Engineer: A tryptophan on a target loop stands out at this site, with two binder helices resting against it. The target is a co-chaperone DjlA N-terminal domain-containing protein from a Halobacteriovoraceae bacterium, and the design is a 64-residue minibinder.

The target sequence is MMSVLNFFKNITYSPEVKKYSQLYDQLAKEHPNVDEKNLVLASCISGLLARVAYVDFHLSEDEVDKITQLIADWDFHADFDAKIIAELATDHIKEMAGLENHLYVYPLKEFLTKDQRYSILQSLFLVAASDGNVEAVESEEIRIIAKGLELSNQHFVVARSEVAKYLKALRN

The starting binder is MISEKQKELLESLAKQLKDIKESGNSEHDFSMFLIVIIMAAITRKAGSKEAADLFVELMEEVKQ

Computed backbone of the complex, before any changes:
């Protein structure tokens, strides 16, 4: 399996890829024991979710610190996965949300099974629909992402329907 | 502020997370990872002290 660092070294850099690489280098430095593949996968999944979930709100530094600590203490395969999840709840996610979709979907397409990529598609809809109906802009963004993940239009339609049913089934 | 739907969703996801964690089956590690990321993303989308406090409460309940 190709190293994720070698993957990014082999791509012709644009300013957006350079910014992503700098963020990745910072995270890798802060979390030297985390498996490289999981670091990139977590970053790419968080980036896609940020594009759908992004709202111009900021949690206070104290709230961010509490969330970060609780997630970091969580027992996953690797401690870094918890730290990446914590960073989803922080201001760092704004920087990741500014990158183009192809930077996020390509590693996911290369390293994840179709079932895992479908689970990501469901996650995007769940976040987008979490406070109500999915806006047309959000739905189109998710469609573009689904295509980049090499999921069919049928996957897109079914995932949208399944999430809507799930949300409807939550307590009245 | 957090909507009632966001609150119900976070509570439902936390329950699923707890159930998977208590199963002890490492085949579900990707699912647990996704659930926590989704909960964090929903918390961020709500963007309020109320949402952050709920996330902390739910994660502590799952952790115990």
């Amino acid at each position: 399996m190709m190293s994720v660092l070698n993957f990014f070294k082999n791509i012709t850099y644009s300013p957006e890829v350079k910014k992503y690489s700098q963020l990745y280098d910072q995270l890798a430095k802060e979390h030297p024991n985390v498996d490289e593949k999981n670091l990139v996968l977590a970053s790419c999944i968080s980036g896609l979710l940020a594009r759908v979930a992004y709202v111009d709100f900021h949690l206070s530094e104290d709230e961010v610190d509490k969330i970060t600590q609780l997630i970091a203490d969580w027992d996953f395969h690797a401690d870094f996965d918890a730290k990446i999840i914590a960073e989803l709840a922080t201001d760092h996610i704004k920087e990741m949300a500014g990158l183009e979709n192809h930077l996020y979907v390509y590693p996911l397409k290369e390293f994840l099974t179709k079932d895992q990529r479908y689970s990501i598609l469901q996650s995007l809809f769940l976040v987008a629909a979490s406070d109500g109906n999915v806006e047309a802009v959000e739905s189109e963004e998710i469609r573009i992402i689904a295509k980049g993940l090499e999921l069919s239009n049928q996957h897109f339609v079914v995932a949208r329907s399944e999430v809507a049913k799930y949300l409807k089934a939550l307590r009245n | 502020m957090i909507s009632e739907k966001q609150k119900e969703l976070l509570e439902s996801l936390a329950k699923q997370l707890k159930d998977i964690k208590e199963s002890g089956n490492s085949e579900h590690d990707f699912s647990m990872f996704l659930i926590v990321i989704i909960m964090a993303a929903i918390t961020r989308k709500a963007g309020s002290k109320e949402a952050a406090d709920l996330f902390v409460e739910l994660m502590e309940e799952v952790k115990q």

Analyst: That is the target's Trp74, met by helices 1 and 3. Helix 1 also lies along target Tyr166 and Leu170, while helix 2 covers a largely hydrophobic surface that includes target Ile45, Ile85 and Val127. All structures here, and all judgments of whether binding rises, falls or holds, are computed rather than measured. Each trial is compared with the reference, the best binder so far.

Engineer: Would Ile2Lys/Phe33Met hurt how this binder sticks to the target?

Analyst: No, it is predicted to help, and this becomes the reference. On helix 2, Met33 keeps the old ring's contacts with target Ile45 and Ile85, gives up Ala42 and reaches Phe76 and Phe80. A flexible chain may fit better among those aromatics. Position 2 has no lasting contact either way, but the credit can't be separated.

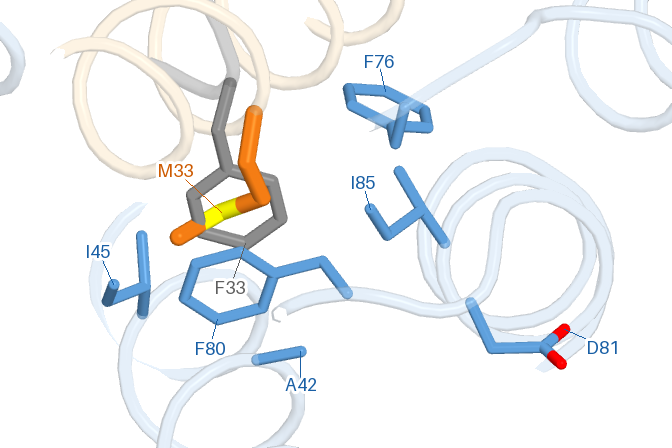
Phe33Met near target Ile45, Phe76, Phe80 and Ile85, with the old side chain gray, the new one orange and target residues blue. Throughout, dashed lines are the polar contacts of just the one model drawn; the text goes by what most predictions agree on, which may be fewer bonds.

Engineer: Is the Ile38Thr variant predicted to bind weaker than the reference, or stronger?

Analyst: Stronger, by the prediction, so it is carried forward. Isoleucine at this helix 2 position only rests against target Ser123. Threonine keeps that contact and adds a hydrogen bond, which probably helps by giving the serine's hydroxyl a partner within the interface.

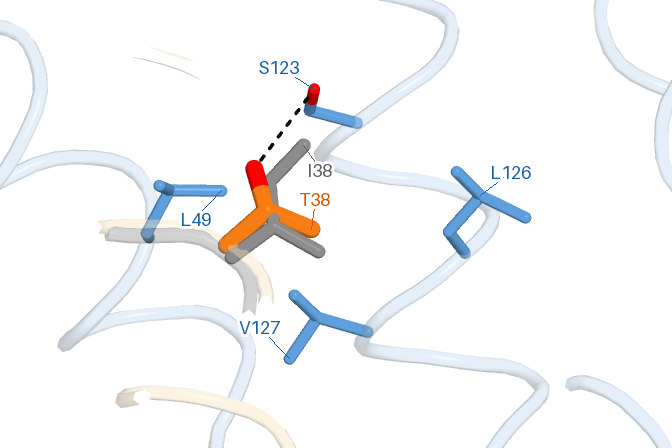
Ile38Thr beside target Leu49, Ser123, Leu126 and Val127.

Engineer: Explain briefly how Gln6Arg/Ser48Thr changes binding.

Analyst: It erodes predicted binding severely, and the reference stays. On helix 1, Gln6 touches target Asp131, whereas Arg6 finds no stable partner. Loop residue 48 goes from grazing target Leu59 to grazing Glu63 and Lys66. The whole binder shifts, and helix 1 loses further contacts. Either substitution could be responsible.

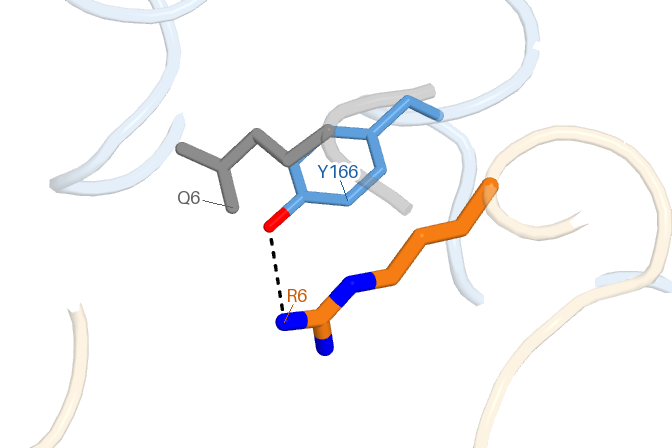
Gln6Arg and target Tyr166, with the old binder laid onto the new pose.

Engineer: True or false: Lys5Thr/Val36Ile/Ile37Leu changes binding very little.

Analyst: False; predicted binding improves, and all three join the reference. On helix 1, Thr5 hydrogen-bonds to target Arg171, where lysine has no steady contact and may be repelled. On helix 2, Ile36 keeps target Ile71 and trades Phe76 for Trp74, while Leu37 trades target Leu49 for Ile45 and Ala89. The gain could come from the new bond, the reshaped packing or both.

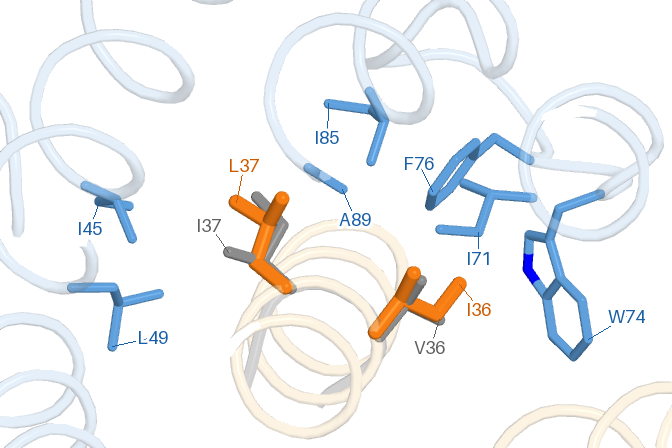
Val36Ile/Ile37Leu among target Ile45, Ile71, Trp74, Ile85 and Ala89.

Engineer: If we swap in Thr5Trp/Ala41Met/Lys45Arg, does the binder hold on any differently?

Analyst: Not really; it is predicted to hold as before, so none is kept. Trp5 replaces the hydrogen bond to target Arg171 with packing. On helix 2, Met41 reaches beyond target Val127 to Leu49, Ala50 and Ile93, and Arg45 adds a salt bridge with target Asp131 to the one with Glu138. Extra contacts need not mean a better design.

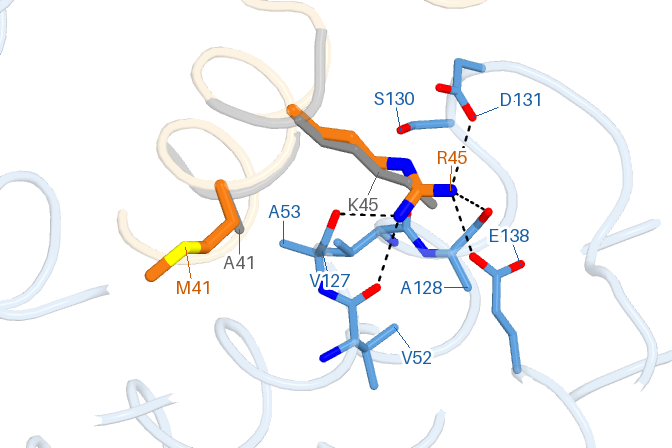
Ala41Met/Lys45Arg with target Ala53, Val127, Asp131 and Glu138.

Engineer: Would Leu34Tyr/Met59Phe hurt binding?

Analyst: Yes, it's predicted to hurt badly, and both are dropped. In the reference, Leu34 on helix 2 fits against target Ser119, Ile120 and Ser123, and Met59 on helix 3 against target Leu70 and Trp74. The variant can't be placed reliably, so its contacts are unknown. One or both rigid rings may be too bulky.

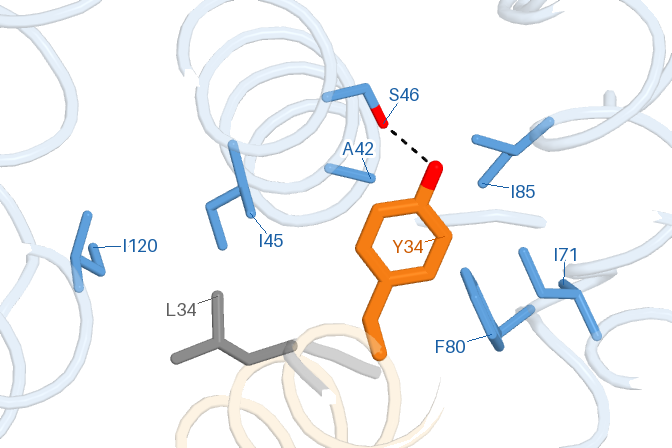
Leu34Tyr with target Ala42, Ile45, Phe80 and Ile120.

Engineer: Is Leu9Asp/Phe30Asn predicted to bind weaker or stronger?

Analyst: Much weaker, as modelled, so the reference stands. Leu9 on helix 1 covers target Leu126, Tyr166, Leu167 and Leu170, and Phe30 on helix 2 sits among target Ile45, Phe80, Leu112 and Ile120. No trustworthy binding arrangement emerges for the variant. Small polar side chains presumably shed their water for little return on such greasy patches, though neither substitution is tested alone.

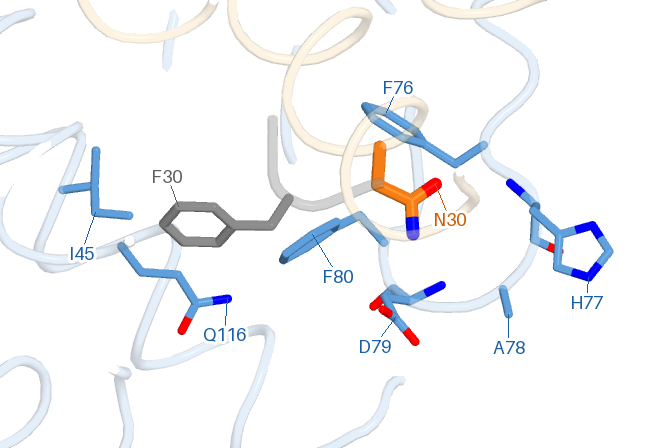
Phe30Asn near target Ile45, Phe76, Phe80 and Gln116, with the variant laid onto the earlier design's pose.

Engineer: What does Glu8Leu/Lys21Arg/Arg44Val do to binding?

Analyst: It sharply erodes modelled binding and is set aside. On helix 1, Leu8 keeps target Leu170 but loses Arg171, and Arg21 loses lysine's contact with target Trp74. On helix 2, Val44 gives up hydrogen bonds to the backbone of target Ala89 and Thr90, and meets Tyr54, Leu59 and Ile67 instead. Valine's poor fit in helices or the lost tryptophan contact might matter, but no cause is isolated.

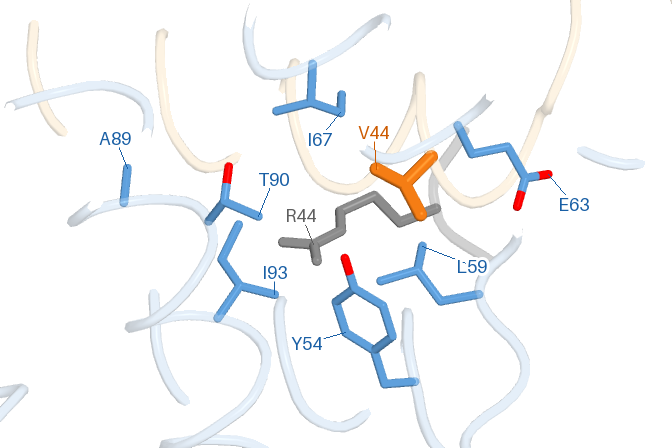
Arg44Val with target Tyr54, Leu59, Ile67, Ala89 and Thr90.

Engineer: True or false: against the reference, Ser3Tyr/Ile42Thr/Glu60Lys makes little difference.

Analyst: True, by the prediction, and the reference is unchanged. Loop position 3 has no settled contact before or after. Thr42 on helix 2 only brushes target Val127 and Ser130, and Lys60 on helix 3 only brushes target Leu70. The firmer packing of the old residues there seems dispensable.

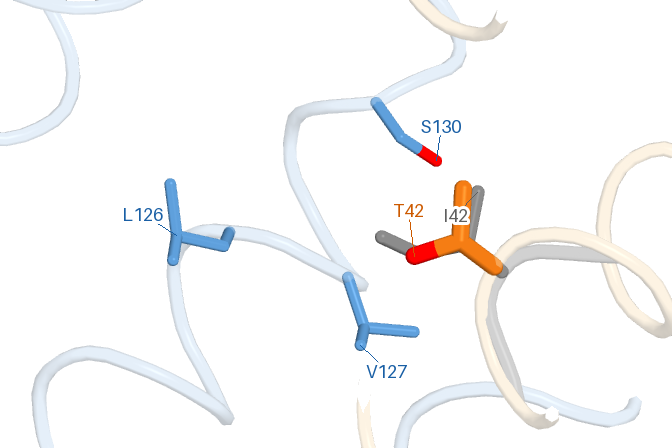
Ile42Thr beside target Leu126, Val127 and Ser130.

Engineer: With Gln6Asn swapped in, does the binder hold the target any differently?

Analyst: Not really; expect the same hold, so Gln6 stays. Glutamine lies against target Ser130 and Asp131, while the shorter asparagine scarcely reaches Ser130. Those contacts near the start of helix 1 probably contribute little.

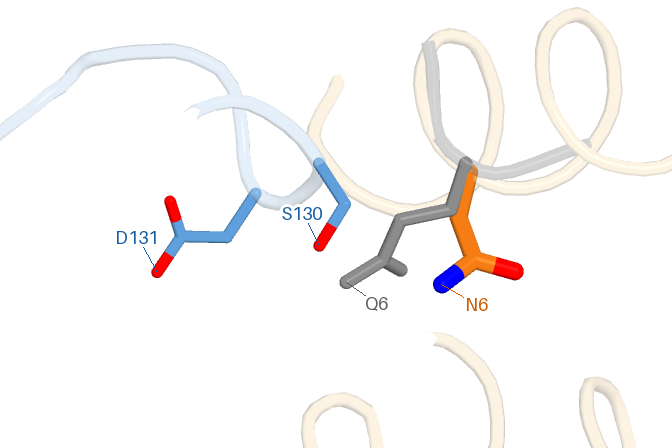
Gln6Asn next to target Ser130 and Asp131.

Engineer: Would Ile36Leu/Arg44His hurt how it sticks?

Analyst: No, the prediction shows no real effect, and neither is adopted. Leu36 keeps target Trp74 and exchanges Ile71 for Phe76. His44 still bonds to the backbone of target Ala89, loses Thr90 and touches Val55, Leu59 and Ile93. These look like even trades.

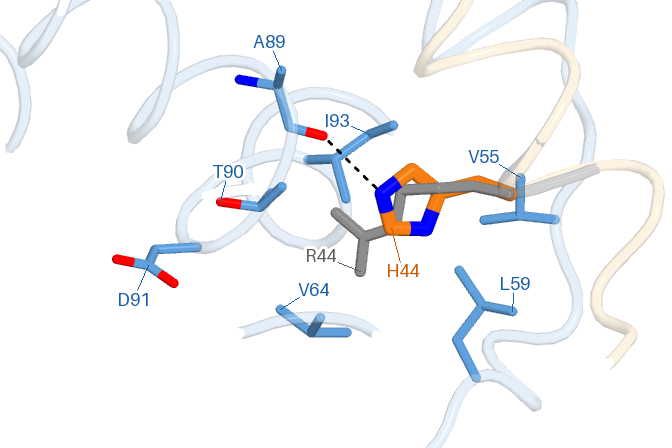
Arg44His with target Val55, Leu59, Ala89, Thr90 and Ile93.

Engineer: Is Glu8Ala/Leu37Phe expected to bind weaker than the reference, or stronger?

Analyst: Probably neither; they are predicted to be roughly equal, so the reference holds. Ala8 retains target Leu170 but not Arg171. Phe37 keeps leucine's partners and adds target Ala42, Leu49 and Leu88, while binder Met33 slips off target Ile45. There seems to be room for a ring, without a net benefit in this pairing.

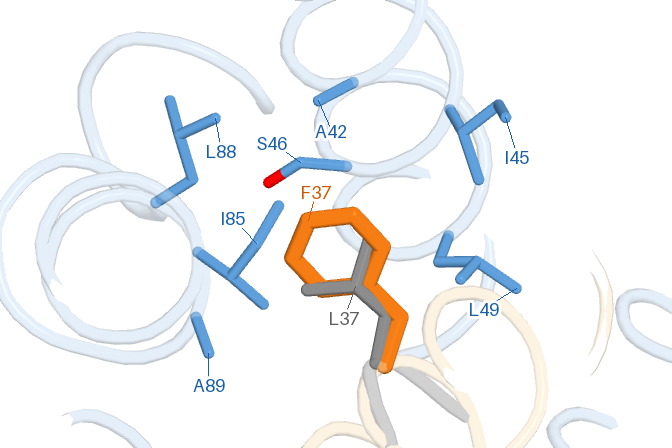
Leu37Phe among target Ala42, Ile45, Leu49, Ile85 and Leu88.

Engineer: Explain how Leu9Val/Leu37Asn/Arg44Glu changes binding.

Analyst: It leaves computed binding as is, and isn't retained. Val9 only skims the patch that leucine covers. Asn37 gives up leucine's packing but hydrogen-bonds to target Ser46 and touches Leu49, which may offset burying a polar group. Glu44 loses the backbone bonds and rests on target Ile93. The contacts don't fully explain why so much loss is tolerated.

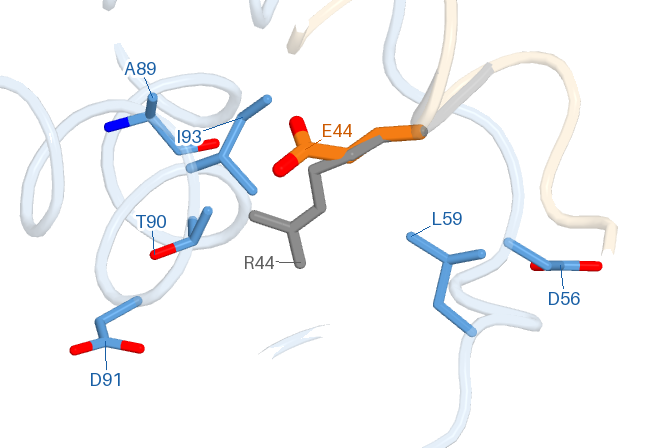
Arg44Glu near target Ala89, Thr90, Asp91 and Ile93.

Engineer: True or false: Thr5Met/Gln6His changes binding very little.

Analyst: True, as modelled, so the reference remains. Met5 exchanges the hydrogen bond for packing against target Ser130, Leu167 and Arg171. His6 loses target Asp131 but forms a bond between its own backbone and that of Ser130. This end of helix 1 appears to accept several chemistries.

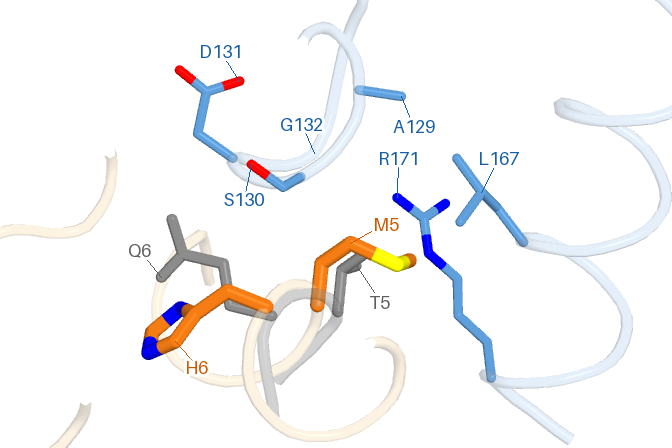
Thr5Met/Gln6His with target Ser130, Asp131, Leu167 and Arg171.

Engineer: If we swap in Ser3Ala/Asp19Glu/Arg44Ala, does the grip change?

Analyst: Not really; the predicted grip is as before, and nothing carries over. Loop position 3 and helix 1 position 19 make no consistent contact in either form. Ala44 touches only target Phe57, suggesting that arginine's bonds to the target backbone are optional.

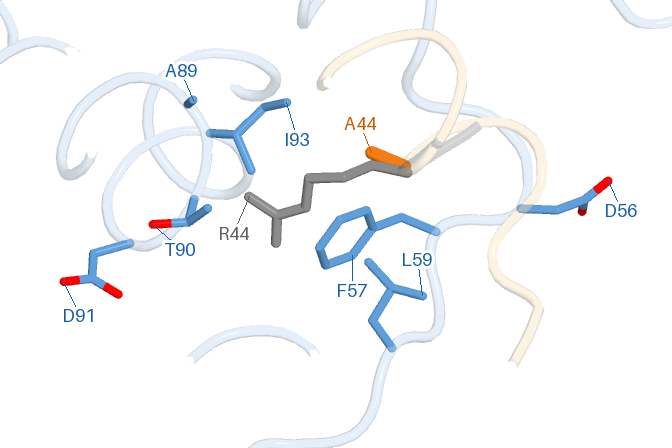
Arg44Ala with target Phe57, Ala89 and Thr90.

Engineer: Would Gln16Arg/Arg44Tyr hurt binding?

Analyst: No, little effect is expected, and the reference stays. On helix 1, Arg16 loses glutamine's hydrogen bond to target Tyr166. Tyr44 replaces the backbone bonds with packing against target Phe57, Leu59, Thr90 and Ile93. Either the ring compensates or the lost bonds are worth little.

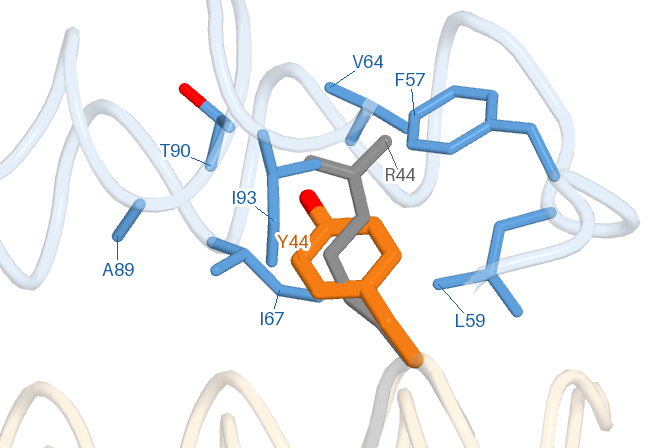
Arg44Tyr among target Phe57, Leu59, Thr90 and Ile93.

Engineer: Would Ile42Leu/Phe55Trp come out weaker or stronger in the predictions?

Analyst: Probably neither; predicted binding is about equal, so it isn't taken up. Leu42 keeps target Val127 and loses Ser130. On helix 3, Trp55 keeps target Ile67 and trades Ile71 for Ala89. Both remain hydrophobic and seem merely to redistribute the packing.

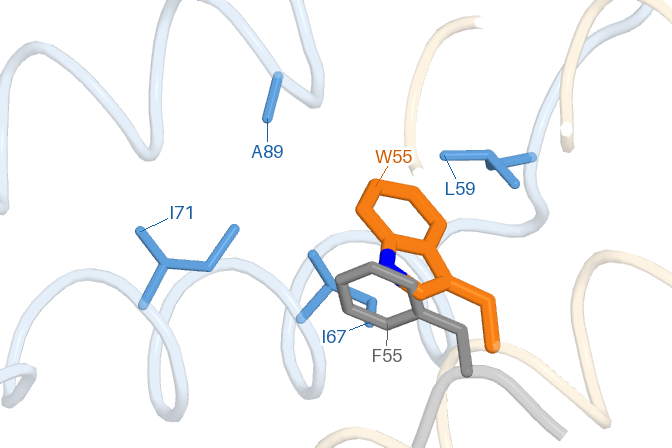
Phe55Trp with target Leu59, Ile67, Ile71 and Ala89.

Engineer: Briefly, how does Leu9Tyr/Ile42Val change binding?

Analyst: It is expected to leave binding as is, and the reference is kept. Tyr9 covers much the same patch as leucine, gaining target Ala129 and losing Leu170, while Val42 retains target Val127 and Ser130. Tyrosine's ring plausibly supplies enough nonpolar surface to stand in.

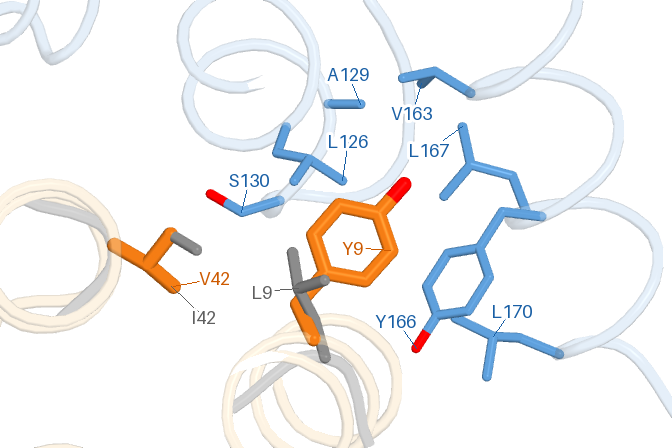
Leu9Tyr/Ile42Val near target Leu126, Ala129, Ser130, Tyr166 and Leu167.

Engineer: Which design is best overall?

Analyst: The one carrying Ile2Lys/Lys5Thr/Phe33Met/Val36Ile/Ile37Leu/Ile38Thr. It is predicted to bind far better than the start, with a confidently modelled interface.

Its sequence is MKSETQKELLESLAKQLKDIKESGNSEHDFSMMLIILTMAAITRKAGSKEAADLFVELMEEVKQ

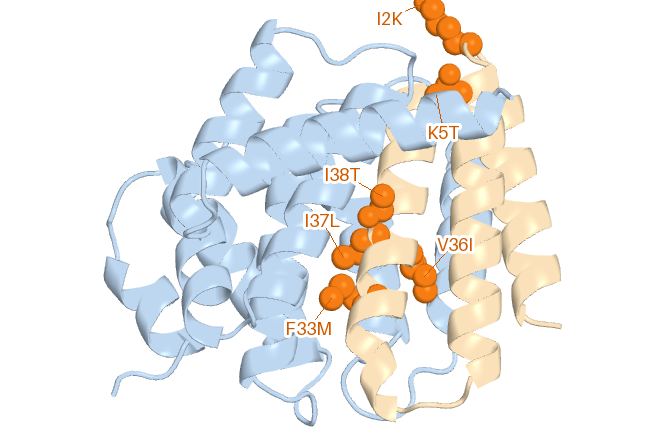
The final complex, with the target pale blue, the binder pale orange and side chains that differ from the start as orange spheres.

Engineer: So what does this target want from a binder?

Analyst: The predictions favor a hydrophobic face on helix 2, made of Phe30, Met33, Leu34, Ile36 and Leu37, with a small hydroxyl side chain at 38 to pair with target Ser123. Thr38 is the only gain traced to a single substitution. On either side, binder Leu9 covers the patch around target Leu167, and binder Leu17, Lys21 and Met59 help enclose target Trp74. Binder Thr5 bonds to target Arg171, and a positive residue at 45 pairs with target Glu138.

Binder position 42 accepts several modest side chains, 37 takes phenylalanine or asparagine, and 44 takes histidine, glutamate, alanine or tyrosine, all in combinations with no predicted gain. The predictions disfavor small polar residues at 9 and 30 together, aromatic rings at 34 and 59 together, Gln6Arg/Ser48Thr and Glu8Leu/Lys21Arg/Arg44Val, with each warning applying to the group. Overall, they favor preserving the hydrophobic patches and matching the target's polar groups over simply adding bulk.